Nanobody substitutions at the helical surface of a Vibrio ANR family regulator

The target was an ANR family transcriptional regulator from the Vibrio harveyi group, or possibly one domain of it: MKSKTYVELAKHAGQAEREGRWQDAYQFWSLAQQNASGNHTDNAWAERRALFCQHRIPKPNPIVAKLKTYFFNKSYRHDQ

The starting binder was a nanobody (VHH) of 112 residues: EVQLVESGGGLVQAGGSLRLSCVASGITLSSLALAWYRQPPGNERDWVATIISGIITYADSVKGRFTVSRDNAKNTLYLQMNSLEPEDTATYYCWDNTEKIWGQGTLVTVSS

Backbone model:
């Protein structure tokens, strides 16, 4: 049987997913998992949805991140 | 280092009110997913309320009696508890769902 707390948090997570609010969805699924109350199926489902949402959270552009690292390393070399 | 410190607990008569505080350090609360939990004596820790991006959700047992608020300038999360009942007796914890840390807890005792 699903816990009432799990169901309420999962409803908020699903709403956040539908609205594209991936950070919020991740946080709600993570909390839902914490409140699965020993229900193995609910725990596993919340874990999978949290990971799904986590991968959809906008991340820094990897090219920009590489460029920042490159320029950082180049500035250390200027002392040569 | 990220730390959460709860305060404001104490002894109160049934029907009374208390306001709990959770002060965060090492992080800015405006970017946090936070929750209040409580652990009654001899029982498991129960979810009370959460705030994520301005969305506040309450357990049914506290709806209409408890209110969560946040003061970003003070980096503080609040739990206003009204119409307290003996069943609200517990140690109350602040939880940071991003950093996965608990505060130390603050004891609330409600006498009849």

The site was almost entirely helical. It comprised target residues K4, T5, E8, L9 and H12 in one stretch and D24, Q27, F28, S30, L31, Q34 and N35 in another, with R21 in a loop between them. Numbering runs sequentially along each chain and follows no antibody scheme. All structures and binding effects described here were computed, and none was measured.

In the starting model, the binder's CDR2 lay against target H12, D24, Q27, F28 and L31, and its CDR3 against target Q27, S30, L31 and Q34. The framework also took part. Binder W47 rested on target T5 and L9, binder Y37 hydrogen-bonded to target Q34 and N35, and binder D60 and K63 formed salt bridges with target K4 and E8, respectively. Each round altered the current lead, initially the starting design, and was compared with it.

Round 1 tested I52→Y in CDR2, where the isoleucine packed against target D24, Q27, F28 and L31. The substitution was predicted to weaken binding greatly and was dropped. The variant could not be placed on the target with confidence. A position so closely surrounded probably had too little room for a tyrosine ring.

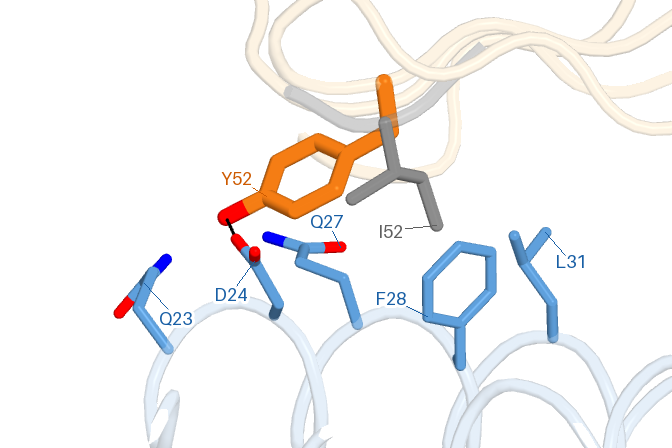
Close-up of I52→Y near target D24, Q27, F28 and L31, with the old side chain in gray, the new one in orange and target residues in blue. These views use one predicted model apiece and draw its polar contacts as dashes; the discussion ignores those that don't recur across predictions.

Round 2 made I55→P, replacing a CDR2 side chain that lay against target F28. Computed binding went down, and the isoleucine stayed. Proline made no consistent contact with the target. The salt bridge from binder D60 to target K4 also disappeared, as did the hydrogen bond from binder N97 to the backbone of target Q27. Proline may have both removed a nonpolar contact and constrained the loop.

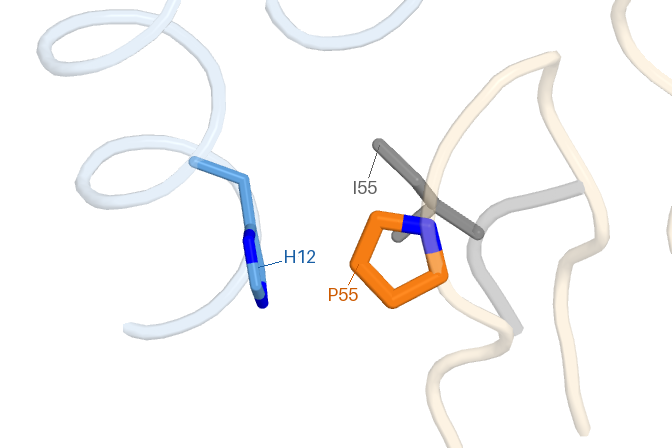
I55→P near target H12, with the earlier binder overlaid on the new pose.

Round 3 combined I55→E/N97→Y. Binder I55 touched target F28, while N97 in CDR3 hydrogen-bonded to both the side chain and backbone of target Q27 and packed on L31. The pair was strongly disfavored by the calculation and was set aside. No reliable pose emerged. A charge beside an aromatic ring and the loss of a compact hydrogen-bonding amide were both plausible causes, but their effects could not be separated.

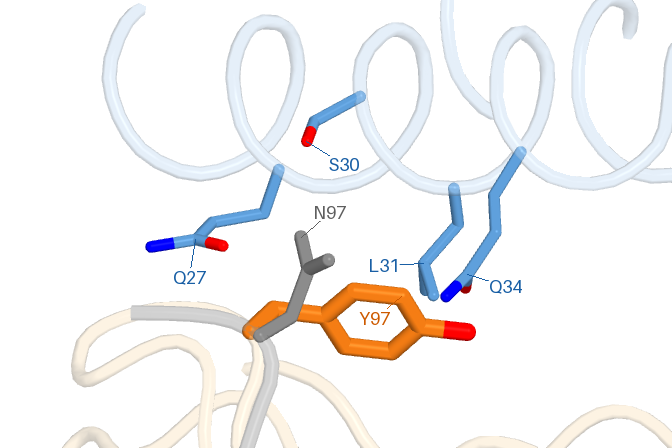
N97→Y near target Q27, S30, L31 and Q34, with the variant overlaid on the lead's pose.

In round 4, S53→R replaced a CDR2 serine that hydrogen-bonded to target D24. The variant ranked worse and was not kept, even though the arginine formed a salt bridge with D24. The cost of ordering and desolvating a long charged side chain may have exceeded what the new pairing returned.

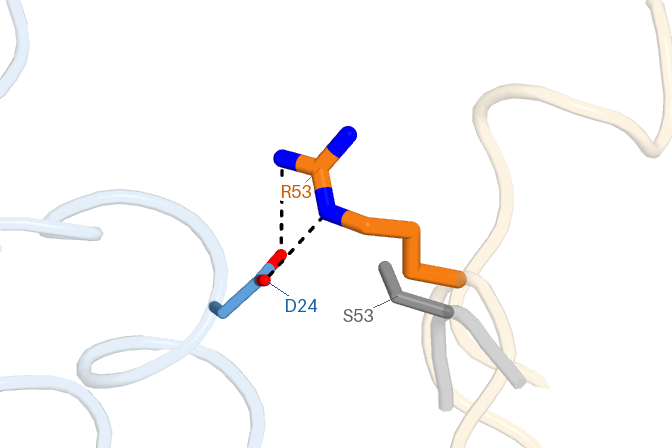
S53→R beside target D24.

Round 5 introduced G54→S at a CDR2 position with no persistent target contact. This was predicted to boost binding, and the variant became the current lead. The serine made no persistent contact either, so the contacts did not explain the gain. Replacing glycine may have reduced the flexibility of the loop.

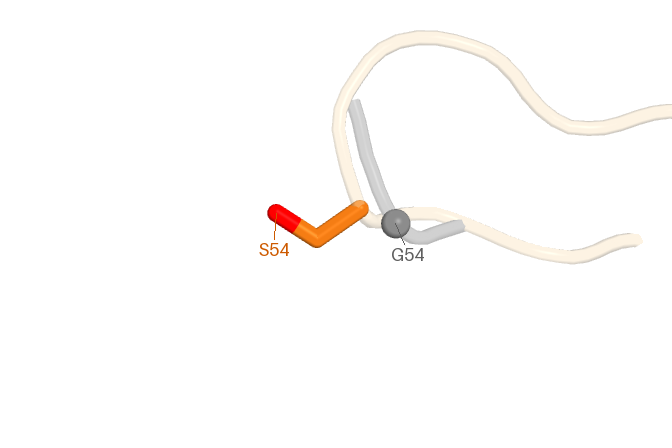
G54→S, with no target residue near enough to be drawn.

Round 6 paired Y58→F/N97→S. Binder Y58, in CDR2, only grazed target E8, whereas N97 engaged target Q27 and L31. Computed binding fell sharply, and neither substitution was retained. The model did not settle on a dependable pose. Serine may have been too short to reproduce the hydrogen bonds of asparagine, although an effect of the lost tyrosine hydroxyl could not be excluded.

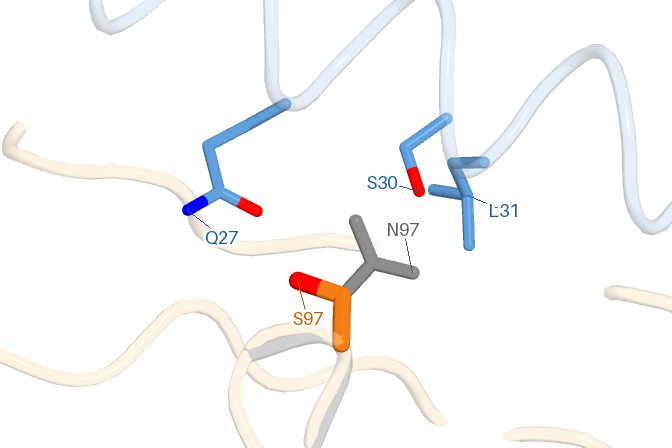
N97→S near target Q27, S30 and L31, with the variant overlaid on the lead's pose.

Round 7 examined L32→N in CDR1, where the leucine had no regular contact with the target. The calculation favored the variant, which became the current lead and carried S54 with it. N32 did not engage the target itself, but binder N97 gained a hydrogen bond to target S30. The benefit was therefore probably indirect, perhaps a small adjustment in how CDR1 and CDR3 sat together.

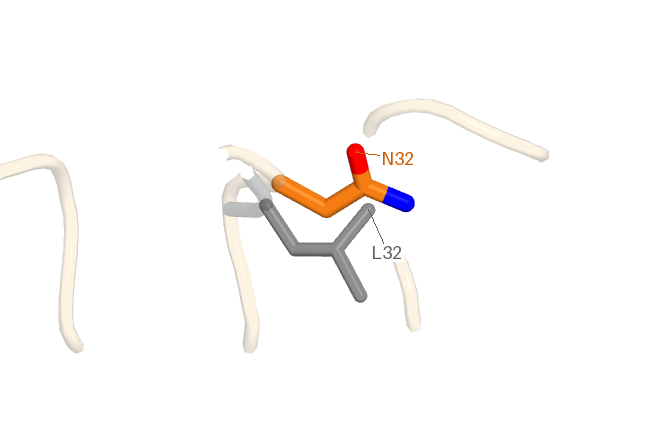
L32→N, with no target residue within drawing distance.

Round 8 applied I55→F/K100→W. The isoleucine packed on target F28, and the CDR3 lysine hydrogen-bonded to target S30. Together they were predicted to diminish binding substantially, and the lead was unchanged. F55 lay against target R21 instead of F28, and W100 merely brushed S30. Both aromatic residues had thus given up an existing interaction, and either could have caused the decline.

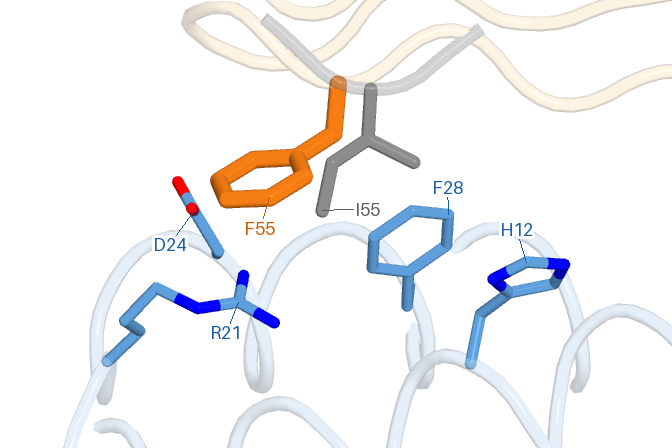
I55→F among target H12, R21, D24 and F28.

Round 9 altered neighboring CDR2 residues with I56→T/T57→S. Binder I56 had no lasting target contact, while T57 by then packed on target E8 and H12 and hydrogen-bonded to H12. Computed binding went up, and both substitutions joined N32 and S54 in the current lead. T56 lightly touched H12. S57 kept its contacts with H12 and now hydrogen-bonded to E8 as well. Removing the threonine methyl may have let the hydroxyl reach both partners, but neither substitution was tested alone.

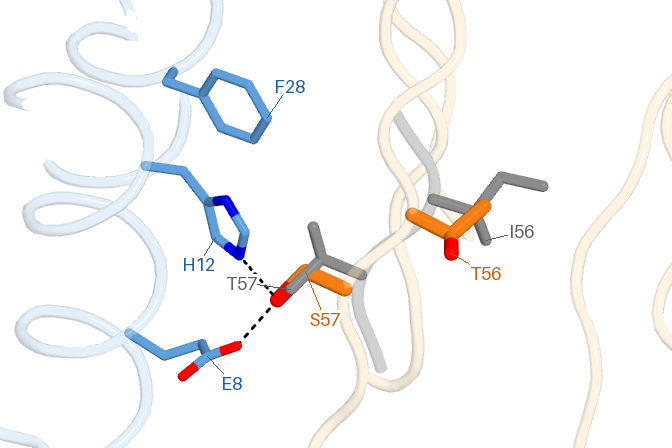
I56→T/T57→S near target E8, H12 and F28.

Round 10 tried I52→V/S57→L. In the current lead, I52 packed on target D24, Q27 and F28, and S57 hydrogen-bonded to target E8 and H12. Predicted binding was about the same, so the lead was retained. V52 still touched D24 and F28 but no longer Q27, and L57 exchanged the hydrogen bonds for packing on H12 and F28. Binder D60 formed a salt bridge with target K4, while binder W47 lost contact with target E8. The gains may have offset the losses, which suggested that hydrogen bonding at position 57 was not indispensable.

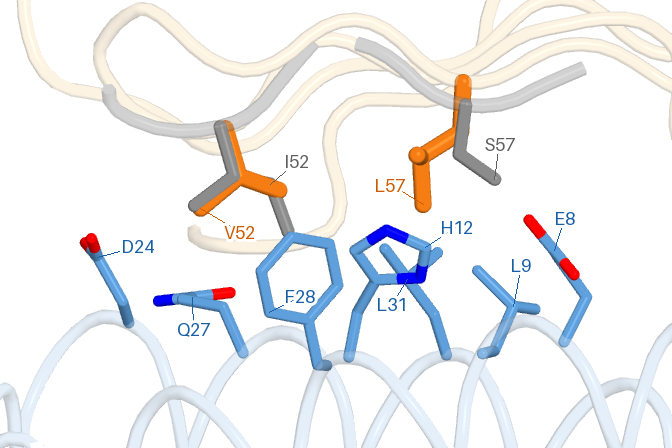
I52→V/S57→L among target E8, H12, D24, Q27 and F28.

In round 11, S57→W replaced the same serine, with its hydrogen bonds to target E8 and H12. The variant ranked far worse and was discarded. Tryptophan packed on target H12, D24 and F28, and the binder shifted. Binder Y37, W47 and T50 picked up contacts with target N35, H12 and F28, respectively. However, binder W47 left target T5, and binder I52 and S53 both lost target D24. The indole was probably too large for a space that had accommodated serine, threonine and leucine.

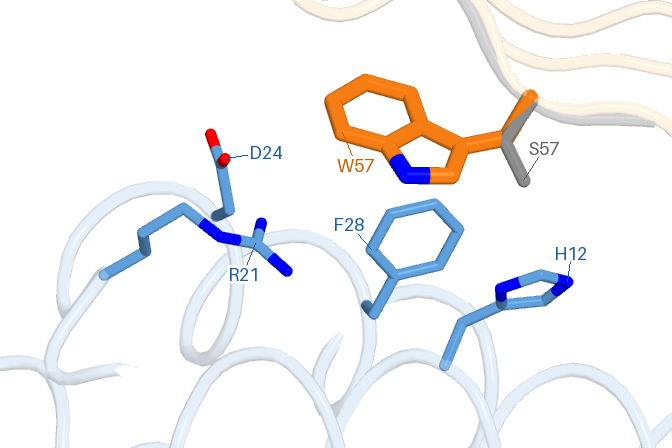
S57→W near target H12, R21, D24 and F28, with the earlier binder overlaid on the new pose.

Round 12 made A33→G, removing a CDR1 methyl group that rested on target Q27. Computed binding was essentially unchanged, and the alanine was kept. Glycine made only marginal contact with Q27, and binder N97 lost its hydrogen bond to target S30. Neither interaction appeared to be decisive.

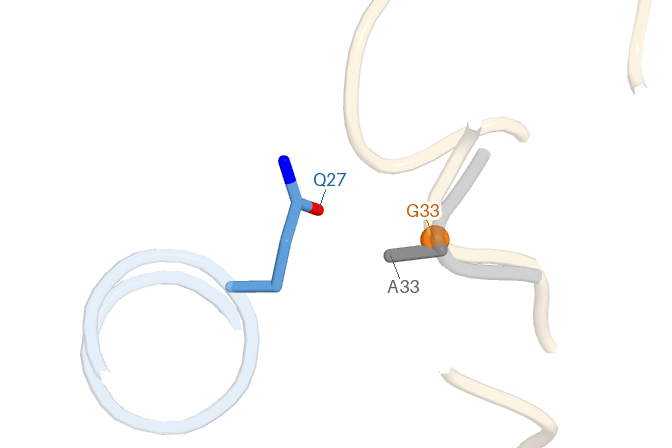
A33→G beside target Q27.

Round 13 tested I55→L, at a point when the isoleucine packed on both target H12 and F28. The substitution was predicted to weaken binding markedly and was not adopted. Leucine touched only F28, and binder D60 came close to the like charge of target E8. These differences were modest for so large an effect. Together with the other variants at position 55, the result suggested that the β-branched shape of isoleucine mattered, beyond its hydrophobicity.

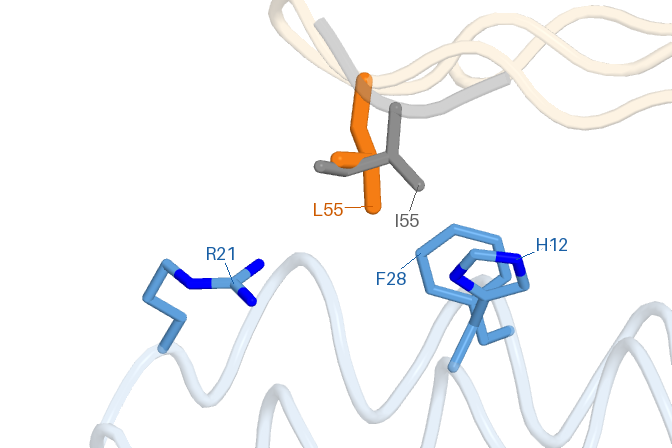
I55→L near target H12, R21 and F28.

Round 14 combined N97→Y/T98→S in CDR3. Binder N97 hydrogen-bonded to target Q27 and S30 and packed on L31, and T98 also hydrogen-bonded to Q27. The calculation heavily disfavored the pair, leaving the lead in place. The variant's position on the target was uncertain. Every variant lacking N97 had behaved this way, which pointed to a need for the asparagine, although each had also carried a second substitution.

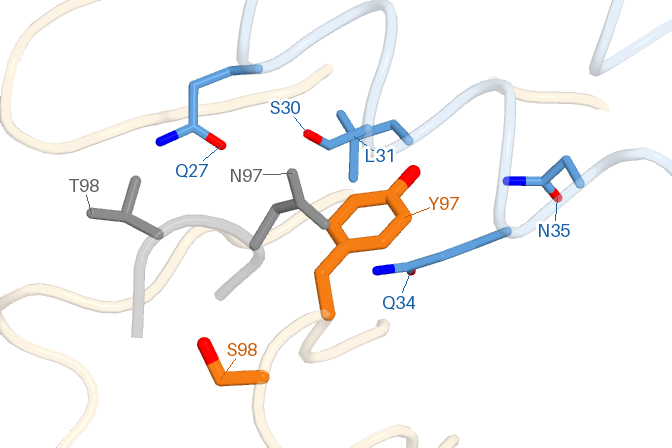
N97→Y/T98→S near target Q27, S30, L31, Q34 and N35.

Round 15 returned to I52→Y, now in the current lead, where the isoleucine lay against target D24, Q27 and F28. Computed binding dropped steeply, and the substitution was rejected. As in round 1, there was no trustworthy pose. The intervening changes had apparently made no more room for the ring.

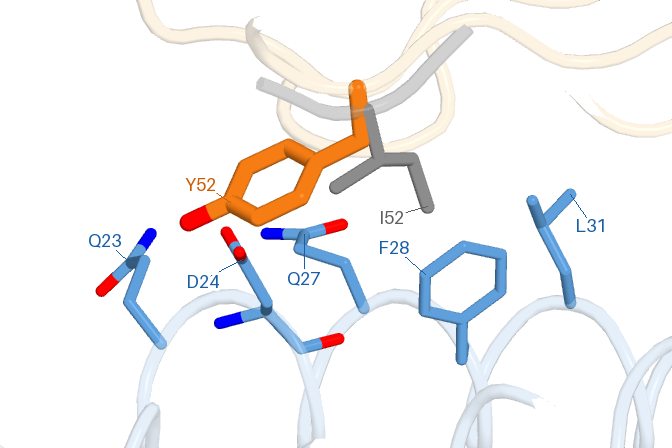
I52→Y near target D24, Q27, F28 and L31, with the variant overlaid on the lead's pose.

Round 16 introduced A33→D at the alanine that packed on target Q27. This was predicted to diminish binding severely, and it was not carried forward. No well-defined complex was obtained. Since glycine had been tolerated, the likely problem was added bulk or a partly buried charge, rather than loss of the alanine contact.

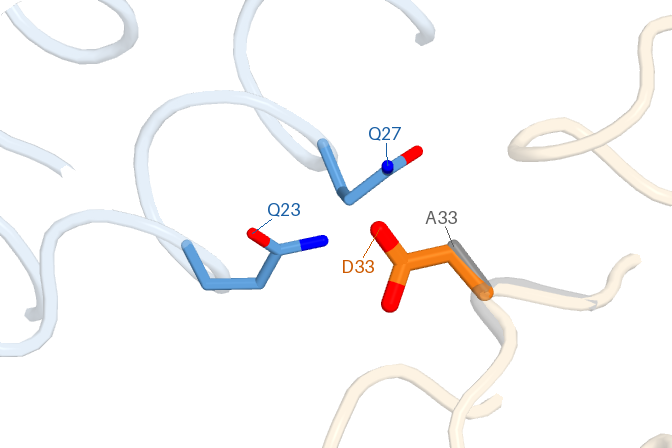
A33→D near target Q23 and Q27, with the variant overlaid on the lead's pose.

The best design overall was the lead from round 9, carrying L32→N/G54→S/I56→T/T57→S. It ranked far better than the starting design, and its interface was predicted with confidence. Its sequence was: EVQLVESGGGLVQAGGSLRLSCVASGITLSSNALAWYRQPPGNERDWVATIISSITSYADSVKGRFTVSRDNAKNTLYLQMNSLEPEDTATYYCWDNTEKIWGQGTLVTVSS

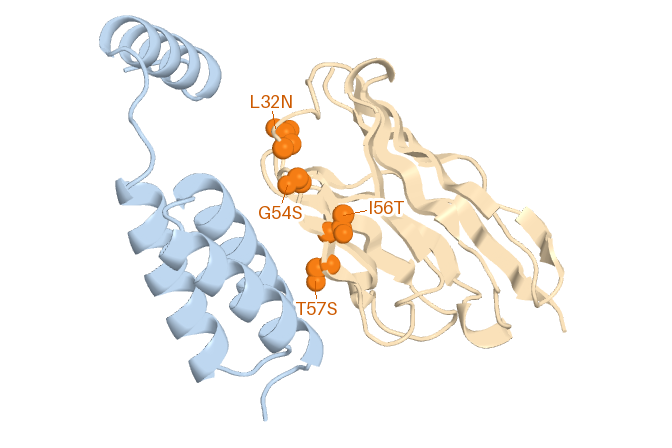
The whole final complex, with the target in pale blue, the binder in pale orange and the side chains that differ from the start as orange spheres.

For this target, the predictions favored a binder that combined compact nonpolar packing around F28 with a set of hydrogen bonds to the surrounding polar residues. Binder I52 and I55 supplied the packing, with isoleucine especially preferred at 55. Binder N97, T98 and K100 engaged target Q27 and S30, and short hydroxyl side chains at binder 53 and 57 met target D24, E8 and H12. Binder position 33 suited a very small, uncharged residue. Binder Y37 and W95 at target Q34, T50 at target L31, and W47 at target T5, E8 and L9 completed the interface but were never varied.

The predicted gains came from small polar residues at binder positions 32 and 54, outside direct contact, and at 56 and 57 as a pair. The calculations argued against large aromatic residues at 52 and 57, arginine at 53, aspartate at 33, and replacing I55 or, less certainly, N97. A new salt bridge or additional packing did not by itself improve predicted binding.